The site on this dATP/dGTP diphosphohydrolase N-terminal domain-containing protein, from a candidate division WWE3 bacterium, poses a problem of mixed chemistry: a binder has to cover a long, helical stretch of nonpolar side chains while accommodating the charged and polar groups along its borders.

The target sequence is: MTLDDVLALKERHAETWRDQPESYWCARLMQEVGELASALVGDHEHSSDWELAQIASIALNWLELRGDIREVREAKAEDDPR

The starting design, a 92-residue minibinder with three helices, is: MSAFLKKFARDFILLGLVIYAILRILARLGGTEDPEFREFVRRSYGTVSDMVRSMDRFARTGDPRDEERIRRSAGELEESSRRLLRRVERRR

In silico complex, binder last:
Amino acid sequence: MTLDDVLALKERHAETWRDQPESYWCARLMQEVGELASALVGDHEHSSDWELAQIASIALNWLELRGDIREVREAKAEDDPR
Amino acid sequence: MSAFLKKFARDFILLGLVIYAILRILARLGGTEDPEFREFVRRSYGTVSDMVRSMDRFARTGDPRDEERIRRSAGELEESSRRLLRRVERRR
Repeated sequence: MTLDDVLALKERHAETWRDQPESYWCARLMQEVGELASALVGDHEHSSDWELAQIASIALNWLELRGDIREVREAKAEDDPR
Repeated sequence: MSAFLKKFARDFILLGLVIYAILRILARLGGTEDPEFREFVRRSYGTVSDMVRSMDRFARTGDPRDEERIRRSAGELEESSRRLLRRVERRR
């Protein structure tokens, strides 16, 4: 599993879950955290690289969304000073 | 307890502490008006904290009671996540 693979997953999720709210991304992240924990205790010899890559890709999209929300809020306030 | 499990348990604990801190900050900042999301965040950081502690004990002792606690907490997190996803999902 490479950084390029994580970034490819990030782009796929960004398209698949386009326009979803912050709460959706948070819930997807927590879902993967639960799946990672279950995999670790249920398969002592299994690699969890996939679950970690999913977590990273979702976190990157969530972080990007938070930055976009902040930028839109600032631009809206500037355009409508009332 | 295999060396593989001990290594990944440590990585999960470190990740869990980061997630716990993020969720705790979100719960305190109140950056959303959705009360279901706020409650989900509050419950999630409690559940993640419990999973981190249980994983730490399981990695050290192999106690099957801690394995069961981890599975139960993971199931609760997955189920609450699924409920929130259905609630907040925007249809195109």

The binder lies across the target's Ala27, Met30, Val33, Ala37, Leu40 and Val41. All structures and binding outcomes here are computed, not measured. Each mutant is made from, and compared with, the best design so far, the incumbent.

The first mutant carries R71F in helix 3, where the binder's arginine rests against the target's Val41. The prediction is that this is probably a far worse binder. No reliable pose emerges, so the cause is uncertain; perhaps the position needs a flexible chain with a tip that can reach water.

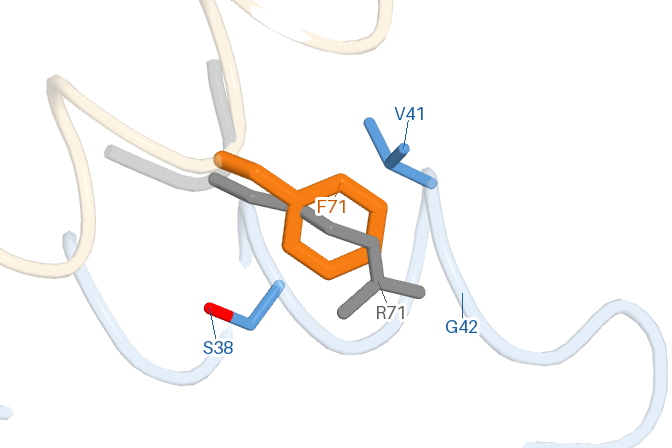
R71F near the target's Ser38, Val41 and Gly42, with the old side chain gray, the new one orange and target residues blue. In every panel, a dashed line is a polar contact in that particular model; the discussion ignores those that don't recur across predictions.

Next come L23Y, F58W and E89L together, at residues that touch the target's Met30, Val41 and Tyr24, respectively. Predicted binding goes down sharply, and the binder cannot be placed with confidence. The larger rings may crowd the interface, or the lost charge may matter, but the edits cannot be separated.

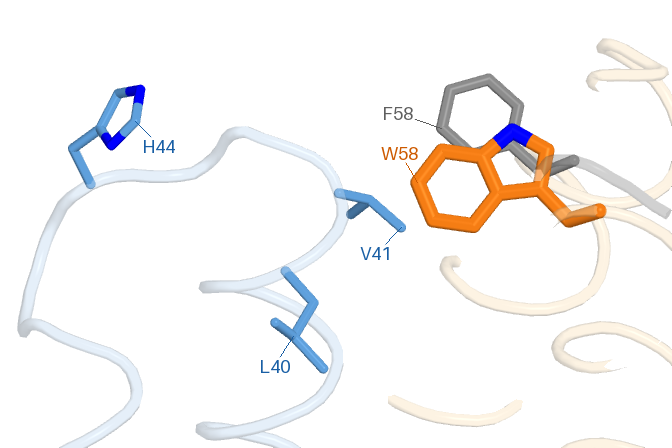
F58W beside the target's Leu40, Val41 and His44.

E89W alone replaces the binder glutamate lying against the target's Tyr24. As modelled, this mutant is likely much looser than the incumbent, with no trustworthy pose. A neighbouring tyrosine apparently does not guarantee useful ring stacking, and a polar partner may suit it better.

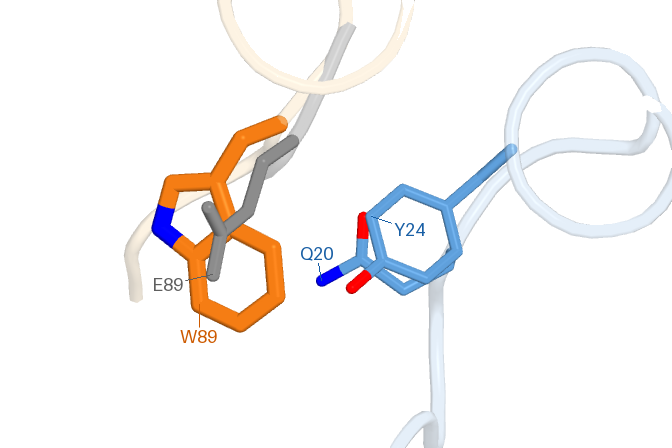
E89W with the target's Gln20 and Tyr24.

L23V shortens a helix 1 leucine that meets the target's Met30. The calculation makes it probably a worse binder. Val23 keeps no lasting contact, presumably because it falls short of the methionine. Elsewhere, the target's Ala37 trades the binder's Phe12 for Met51, and the binder's Asp11 approaches a like charge, the target's Asp49.

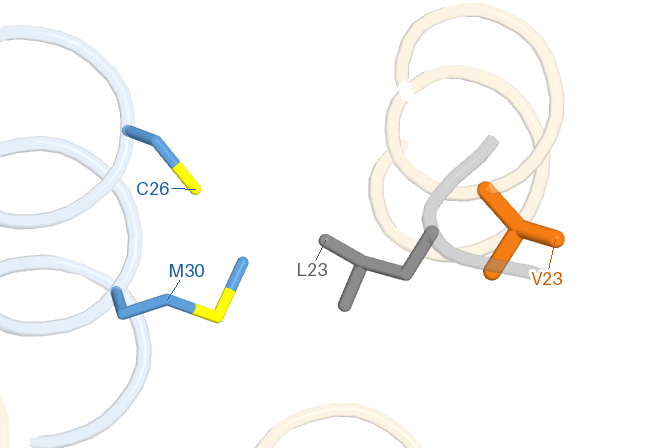
L23V with the target's Cys26 and Met30.

S81Q alters a binder serine that sits against the target's Ala27 and Gln31 and hydrogen-bonds to the Ala27 backbone. Computed binding falls steeply, and no convincing complex forms. A serine reaching the opposite backbone implies closely spaced helices, which probably leave no room for glutamine.

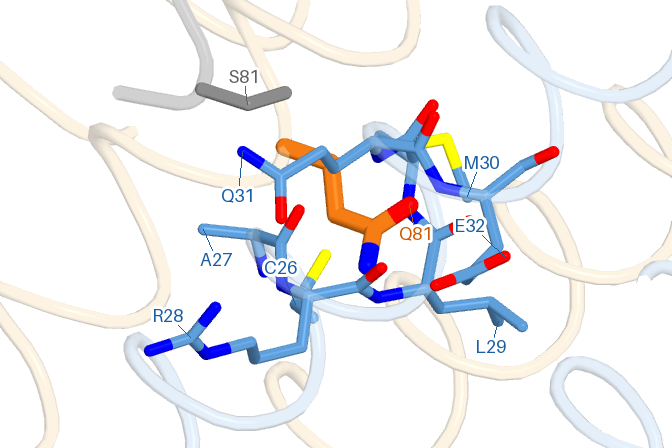
S81Q, laid onto the earlier design's pose, among the target's Ala27, Met30 and Gln31.

Another mutant combines F40I, I70Q and V88M. The binder's Phe40 covers the target's Cys26, Ala27 and Met30; Ile70 meets its Ala37 and Val41; and Val88 meets its Pro21, Ser23 and Tyr24. The result is predicted to be far looser than the incumbent, without a dependable pose. Losing a ring and putting an amide on a nonpolar patch are both plausible costs, though no edit is isolated.

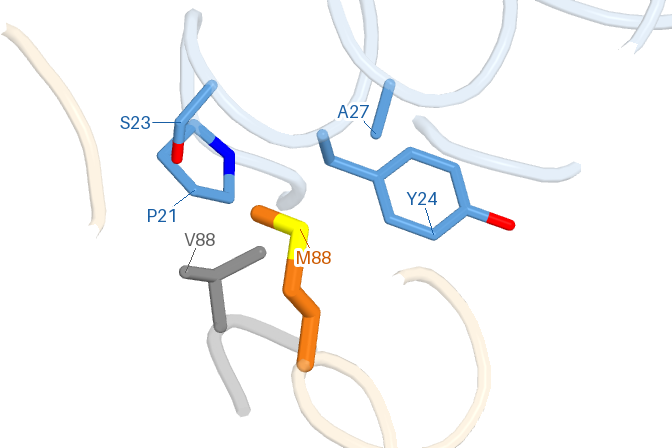
V88M near the target's Pro21, Ser23 and Tyr24.

S81N puts a shorter amide than glutamine in place of the serine bonded to the target's Ala27 backbone. By prediction, it is probably a much worse binder, and its placement is unresolved. Asparagine can form hydrogen bonds too, so size or geometry is the likelier problem.

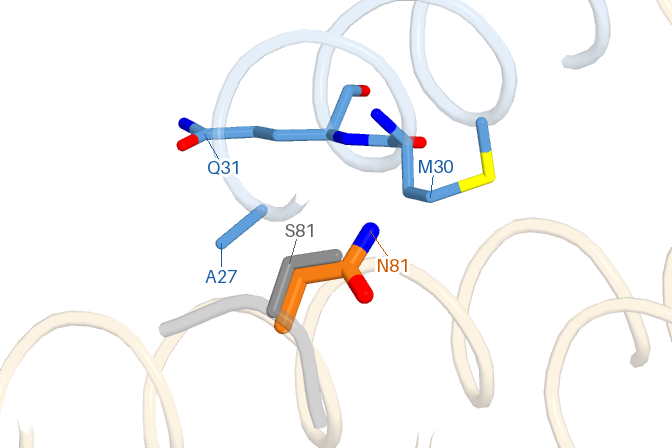
S81N with the target's Ala27, Met30 and Gln31.

F58M, S81T and E89P change the binder's contacts with the target's Val41, its Ala27 and Gln31, and its Tyr24, respectively. Expected binding drops a long way, leaving no credible pose. Threonine adds a branch in close quarters, proline can disrupt a helix, and methionine gives up a ring; any could contribute.

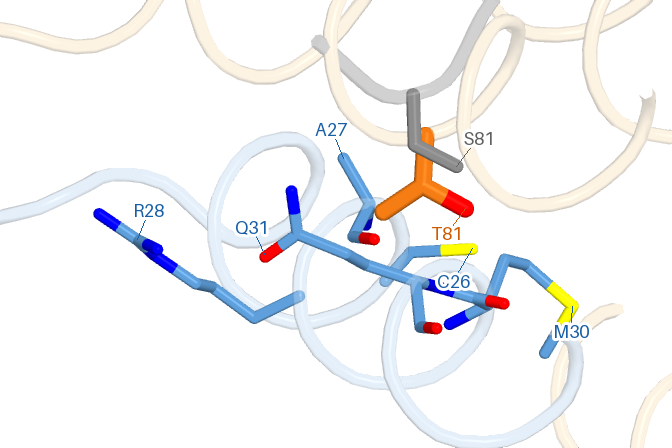
S81T, overlaid on the earlier design's pose, near the target's Ala27 and Gln31.

Y20A trims a helix 1 tyrosine that has no persistent contact with the target. The prediction is of a probably better binder, and it becomes the incumbent. Ala20 also stays out of contact, but the binder's Ser2 now hydrogen-bonds to the target's Asp43, and its Glu78 touches and hydrogen-bonds to the target's Gln31. The effect seems indirect, perhaps through how the binder's helices settle together.

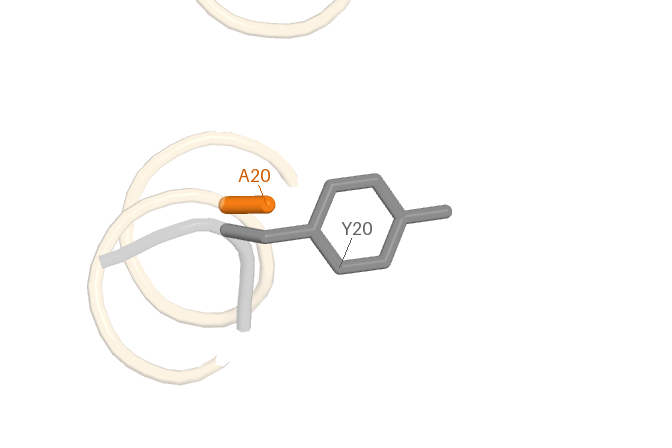
Y20A, with no target residue close enough to draw.

With Ala20 in place, V48S changes a helix 2 valine that only grazes the target's Met30. Predicted binding goes down heavily, and the pose becomes uncertain. So faint a contact hardly explains this; the valine may support the binder's own core, where a hydroxyl would be costly.

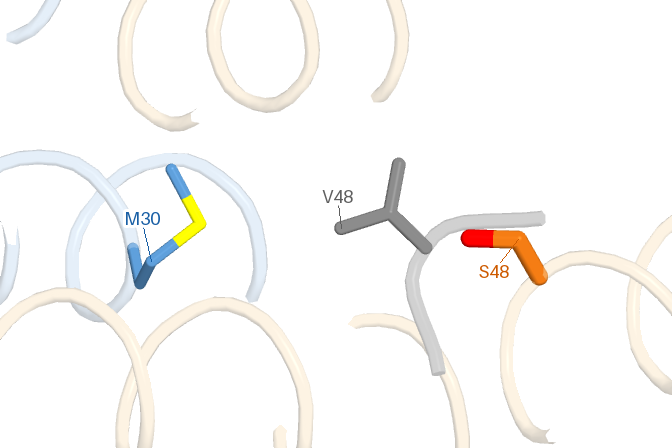
V48S, laid onto the earlier design's pose, beside the target's Met30.

S2K, F12R and L77F arrive together. The binder's Ser2 bonds to the target's Asp43, Phe12 covers its Leu36, Ala37 and Leu40, and Leu77 brushes its Met30, Val33 and Gly34. The modelled binder is likely far looser than the incumbent and finds no clear seat. Burying arginine on a nonpolar patch is an obvious suspect, though the other edits may share the blame.

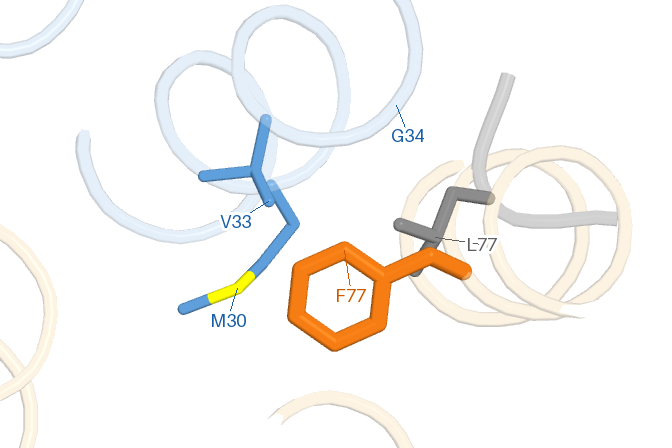
L77F with the target's Met30, Val33 and Gly34.

F12Y, L26W and A74L enlarge that same phenylalanine, the leucine against the target's Trp62, and the alanine against its Gly34. Computation points to a much worse binder, with no reliable pose. Alanine facing glycine lets helices approach closely, so leucine might wedge them apart, but the added hydroxyl or indole could also interfere.

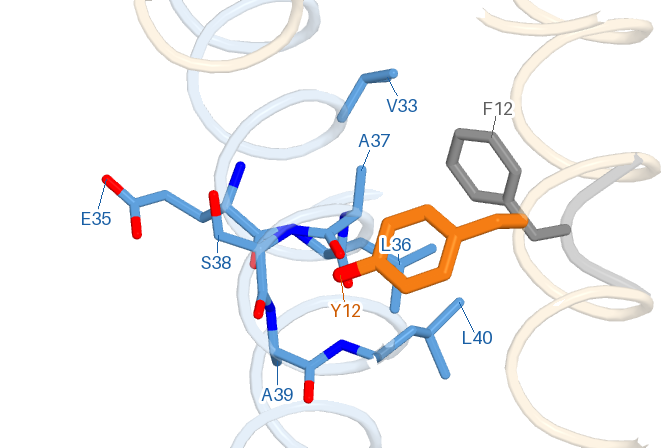
F12Y, overlaid on the earlier design's pose, near the target's Leu36, Ala37 and Leu40.

R28F replaces a helix 1 arginine that makes no sustained target contact. Predicted binding stays about where it was, and the edit is not kept. The phenylalanine does not engage the target either, which fits the lack of effect.

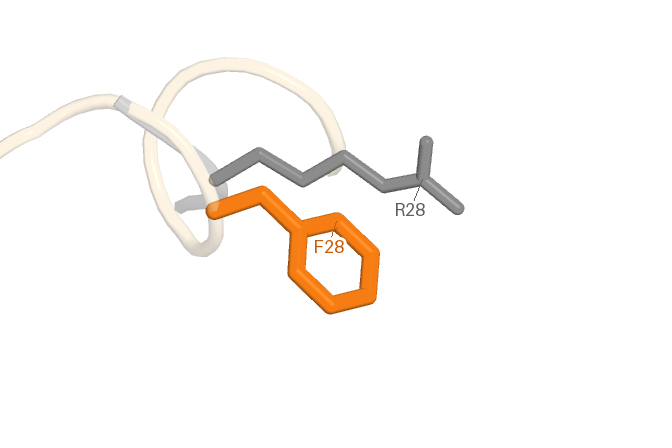
R28F, with no target residue within drawing range.

R28F now returns with L85I and R92Q. The binder's Leu85 lies on the target's Tyr24, Ala27 and Arg28, while its own Arg28 and Arg92 have no stable partners on the target in the incumbent. This mutant is predicted to be tighter and takes over, with all three edits.

Ile85 keeps the same neighbours, and Gln92 hydrogen-bonds to the target's Gln20. The binder's Leu77 settles onto the target's Met30 and Val33, Glu78 shifts from its Gln31 to its Gly34, and Met55 leaves its Ala37. Since R28F alone was neutral, the gain plausibly involves L85I, R92Q or both.

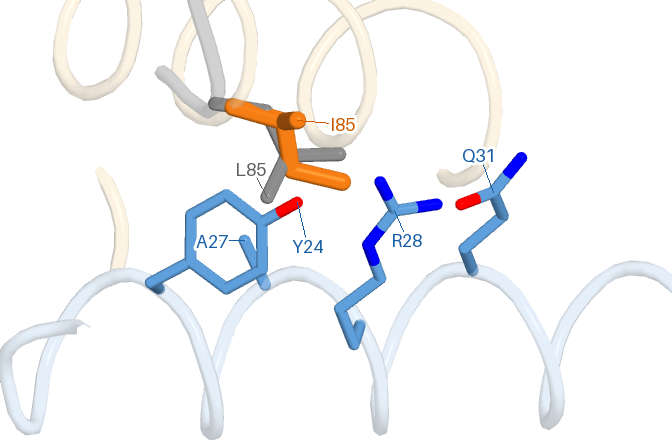
L85I among the target's Tyr24, Ala27, Arg28 and Gln31.

L23F, I85L and Q92N enlarge the leucine on the target's Met30, restore leucine beside its Tyr24, Ala27 and Arg28, and shorten the glutamine bonded to its Gln20. The calculation suggests a far worse binder, without a well-defined complex. Leu85 was accommodated earlier, so suspicion leans toward the other edits. Crowding at position 23 would also fit the mutant containing L23Y, but neither ring is tested alone.

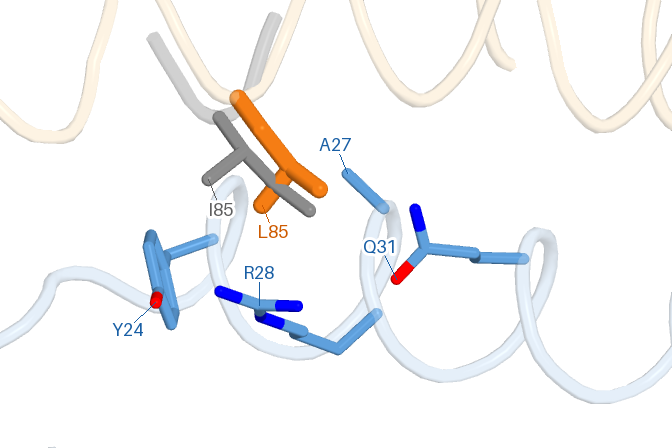
I85L with the target's Tyr24, Ala27, Arg28 and Gln31.

In the mutant with D11L, T32S and E78I, the first two edits fall on residues lacking steady target contacts. The binder's Glu78 touches the target's Gly34 and Glu35, bringing negative charges together. Predicted binding goes up, and all three edits pass into the incumbent. Ile78 keeps those contacts without the charge, Leu11 and Ser32 remain unengaged, and the binder's Met51 leaves the target's Ala37. Relief of repulsion is an attractive explanation, although the combination cannot establish it.

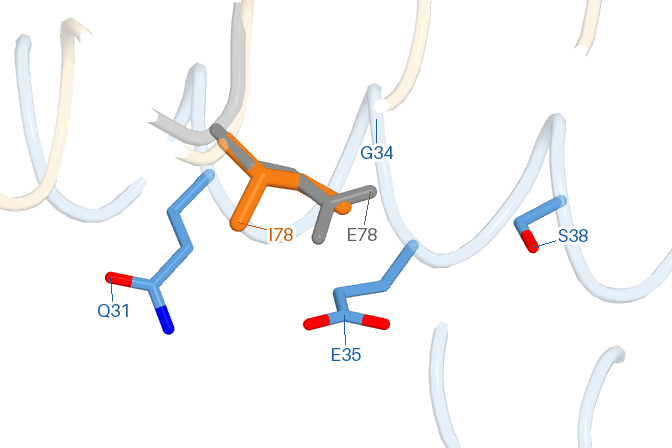
E78I beside the target's Gln31, Gly34, Glu35 and Ser38.

V18I adds a carbon to a helix 1 valine with no regular target contact. As modelled, it is likely on par with the incumbent, which stays. Ile18 finds no target partner either, so the extra bulk apparently matters little.

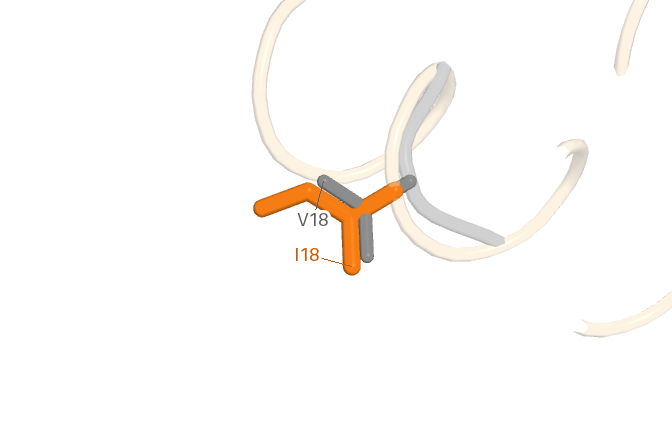
V18I, with no target residue near enough to show.

L15E, I78T and E89K come next. The binder's Leu15 lightly touches the target's Leu36, Leu52 and Ile55, and Ile78 lies on its Gly34 and Glu35. Glu89 packs against and hydrogen-bonds to the target's Tyr24 and forms a salt bridge with its Arg28. The prediction is that this is probably a far worse binder.

Glu15 now puts a charge against the target's Leu52, Thr78 only skims the surface, and Lys89, still on Tyr24, faces the like charge of Arg28. The binder's Ser2 and Phe4 lose their hold on the target's Asp43–His44 loop, although Ile25 and Met51 pick up its Trp62 and Ala37. Each edit looks unfavorable, but their shares are unknown.

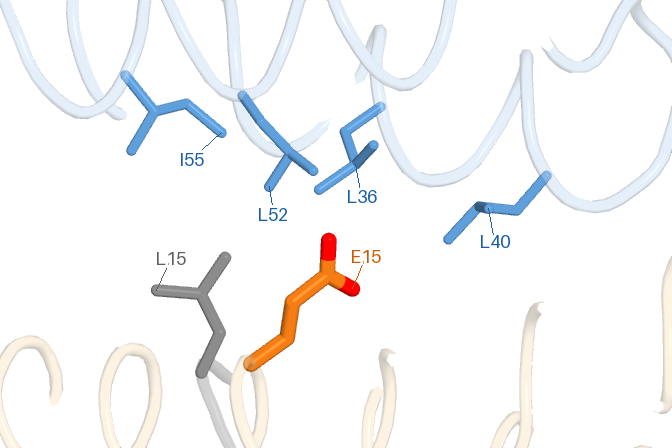
L15E among the target's Leu36, Leu40, Leu52 and Ile55.

The best design carries D11L, Y20A, R28F, T32S, E78I, L85I and R92Q. It has a confidently modelled interface and is predicted to bind far better than the start.

Its sequence is: MSAFLKKFARLFILLGLVIAAILRILAFLGGSEDPEFREFVRRSYGTVSDMVRSMDRFARTGDPRDEERIRRSAGELIESSRRLIRRVERRQ

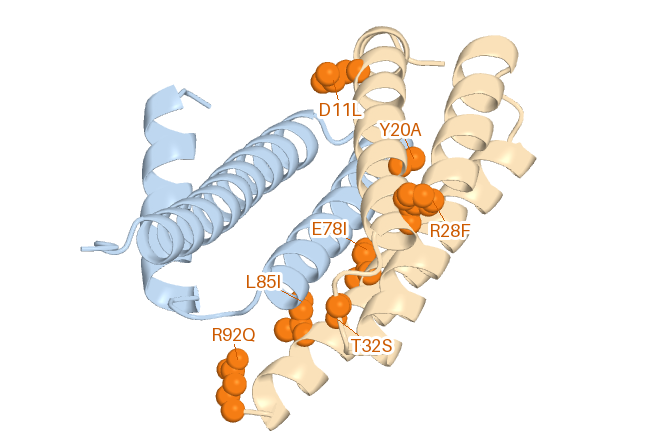
The whole final complex, with the target pale blue, the binder pale orange and side chains that differ from the start as orange spheres.

For this target, the predictions favor a continuous nonpolar face. The binder's Ile19, Leu23, Phe40 and Leu77 surround the target's Met30; its Phe4, Phe8 and Phe12 cover the target's Leu40; and its Phe58, Ile70 and Arg71 meet the target's Val41. Where helix 3 runs close, they favor small residues: Ala74 opposite the target's Gly34 and, on firmer evidence, Ser81, which in the final complex bonds to the backbone of the target's Gln31.

Around the edges, they favor compatible charge and polarity: an uncharged Ile78 and a positive Arg82 by the target's Glu35, Ile85 and Glu89 against its Tyr24 and Arg28, and Ser2 and Gln92 bonding to its Asp43 and Gln20. Residues with little or no contact count too, with alanine preferred to tyrosine at binder position 20 and valine to serine at 48.

Single edits argue against amides at binder position 81, valine at 23, phenylalanine at 71 and tryptophan at 89. More tentatively, the combined mutants warn against burying charges on the nonpolar face or setting like charges side by side.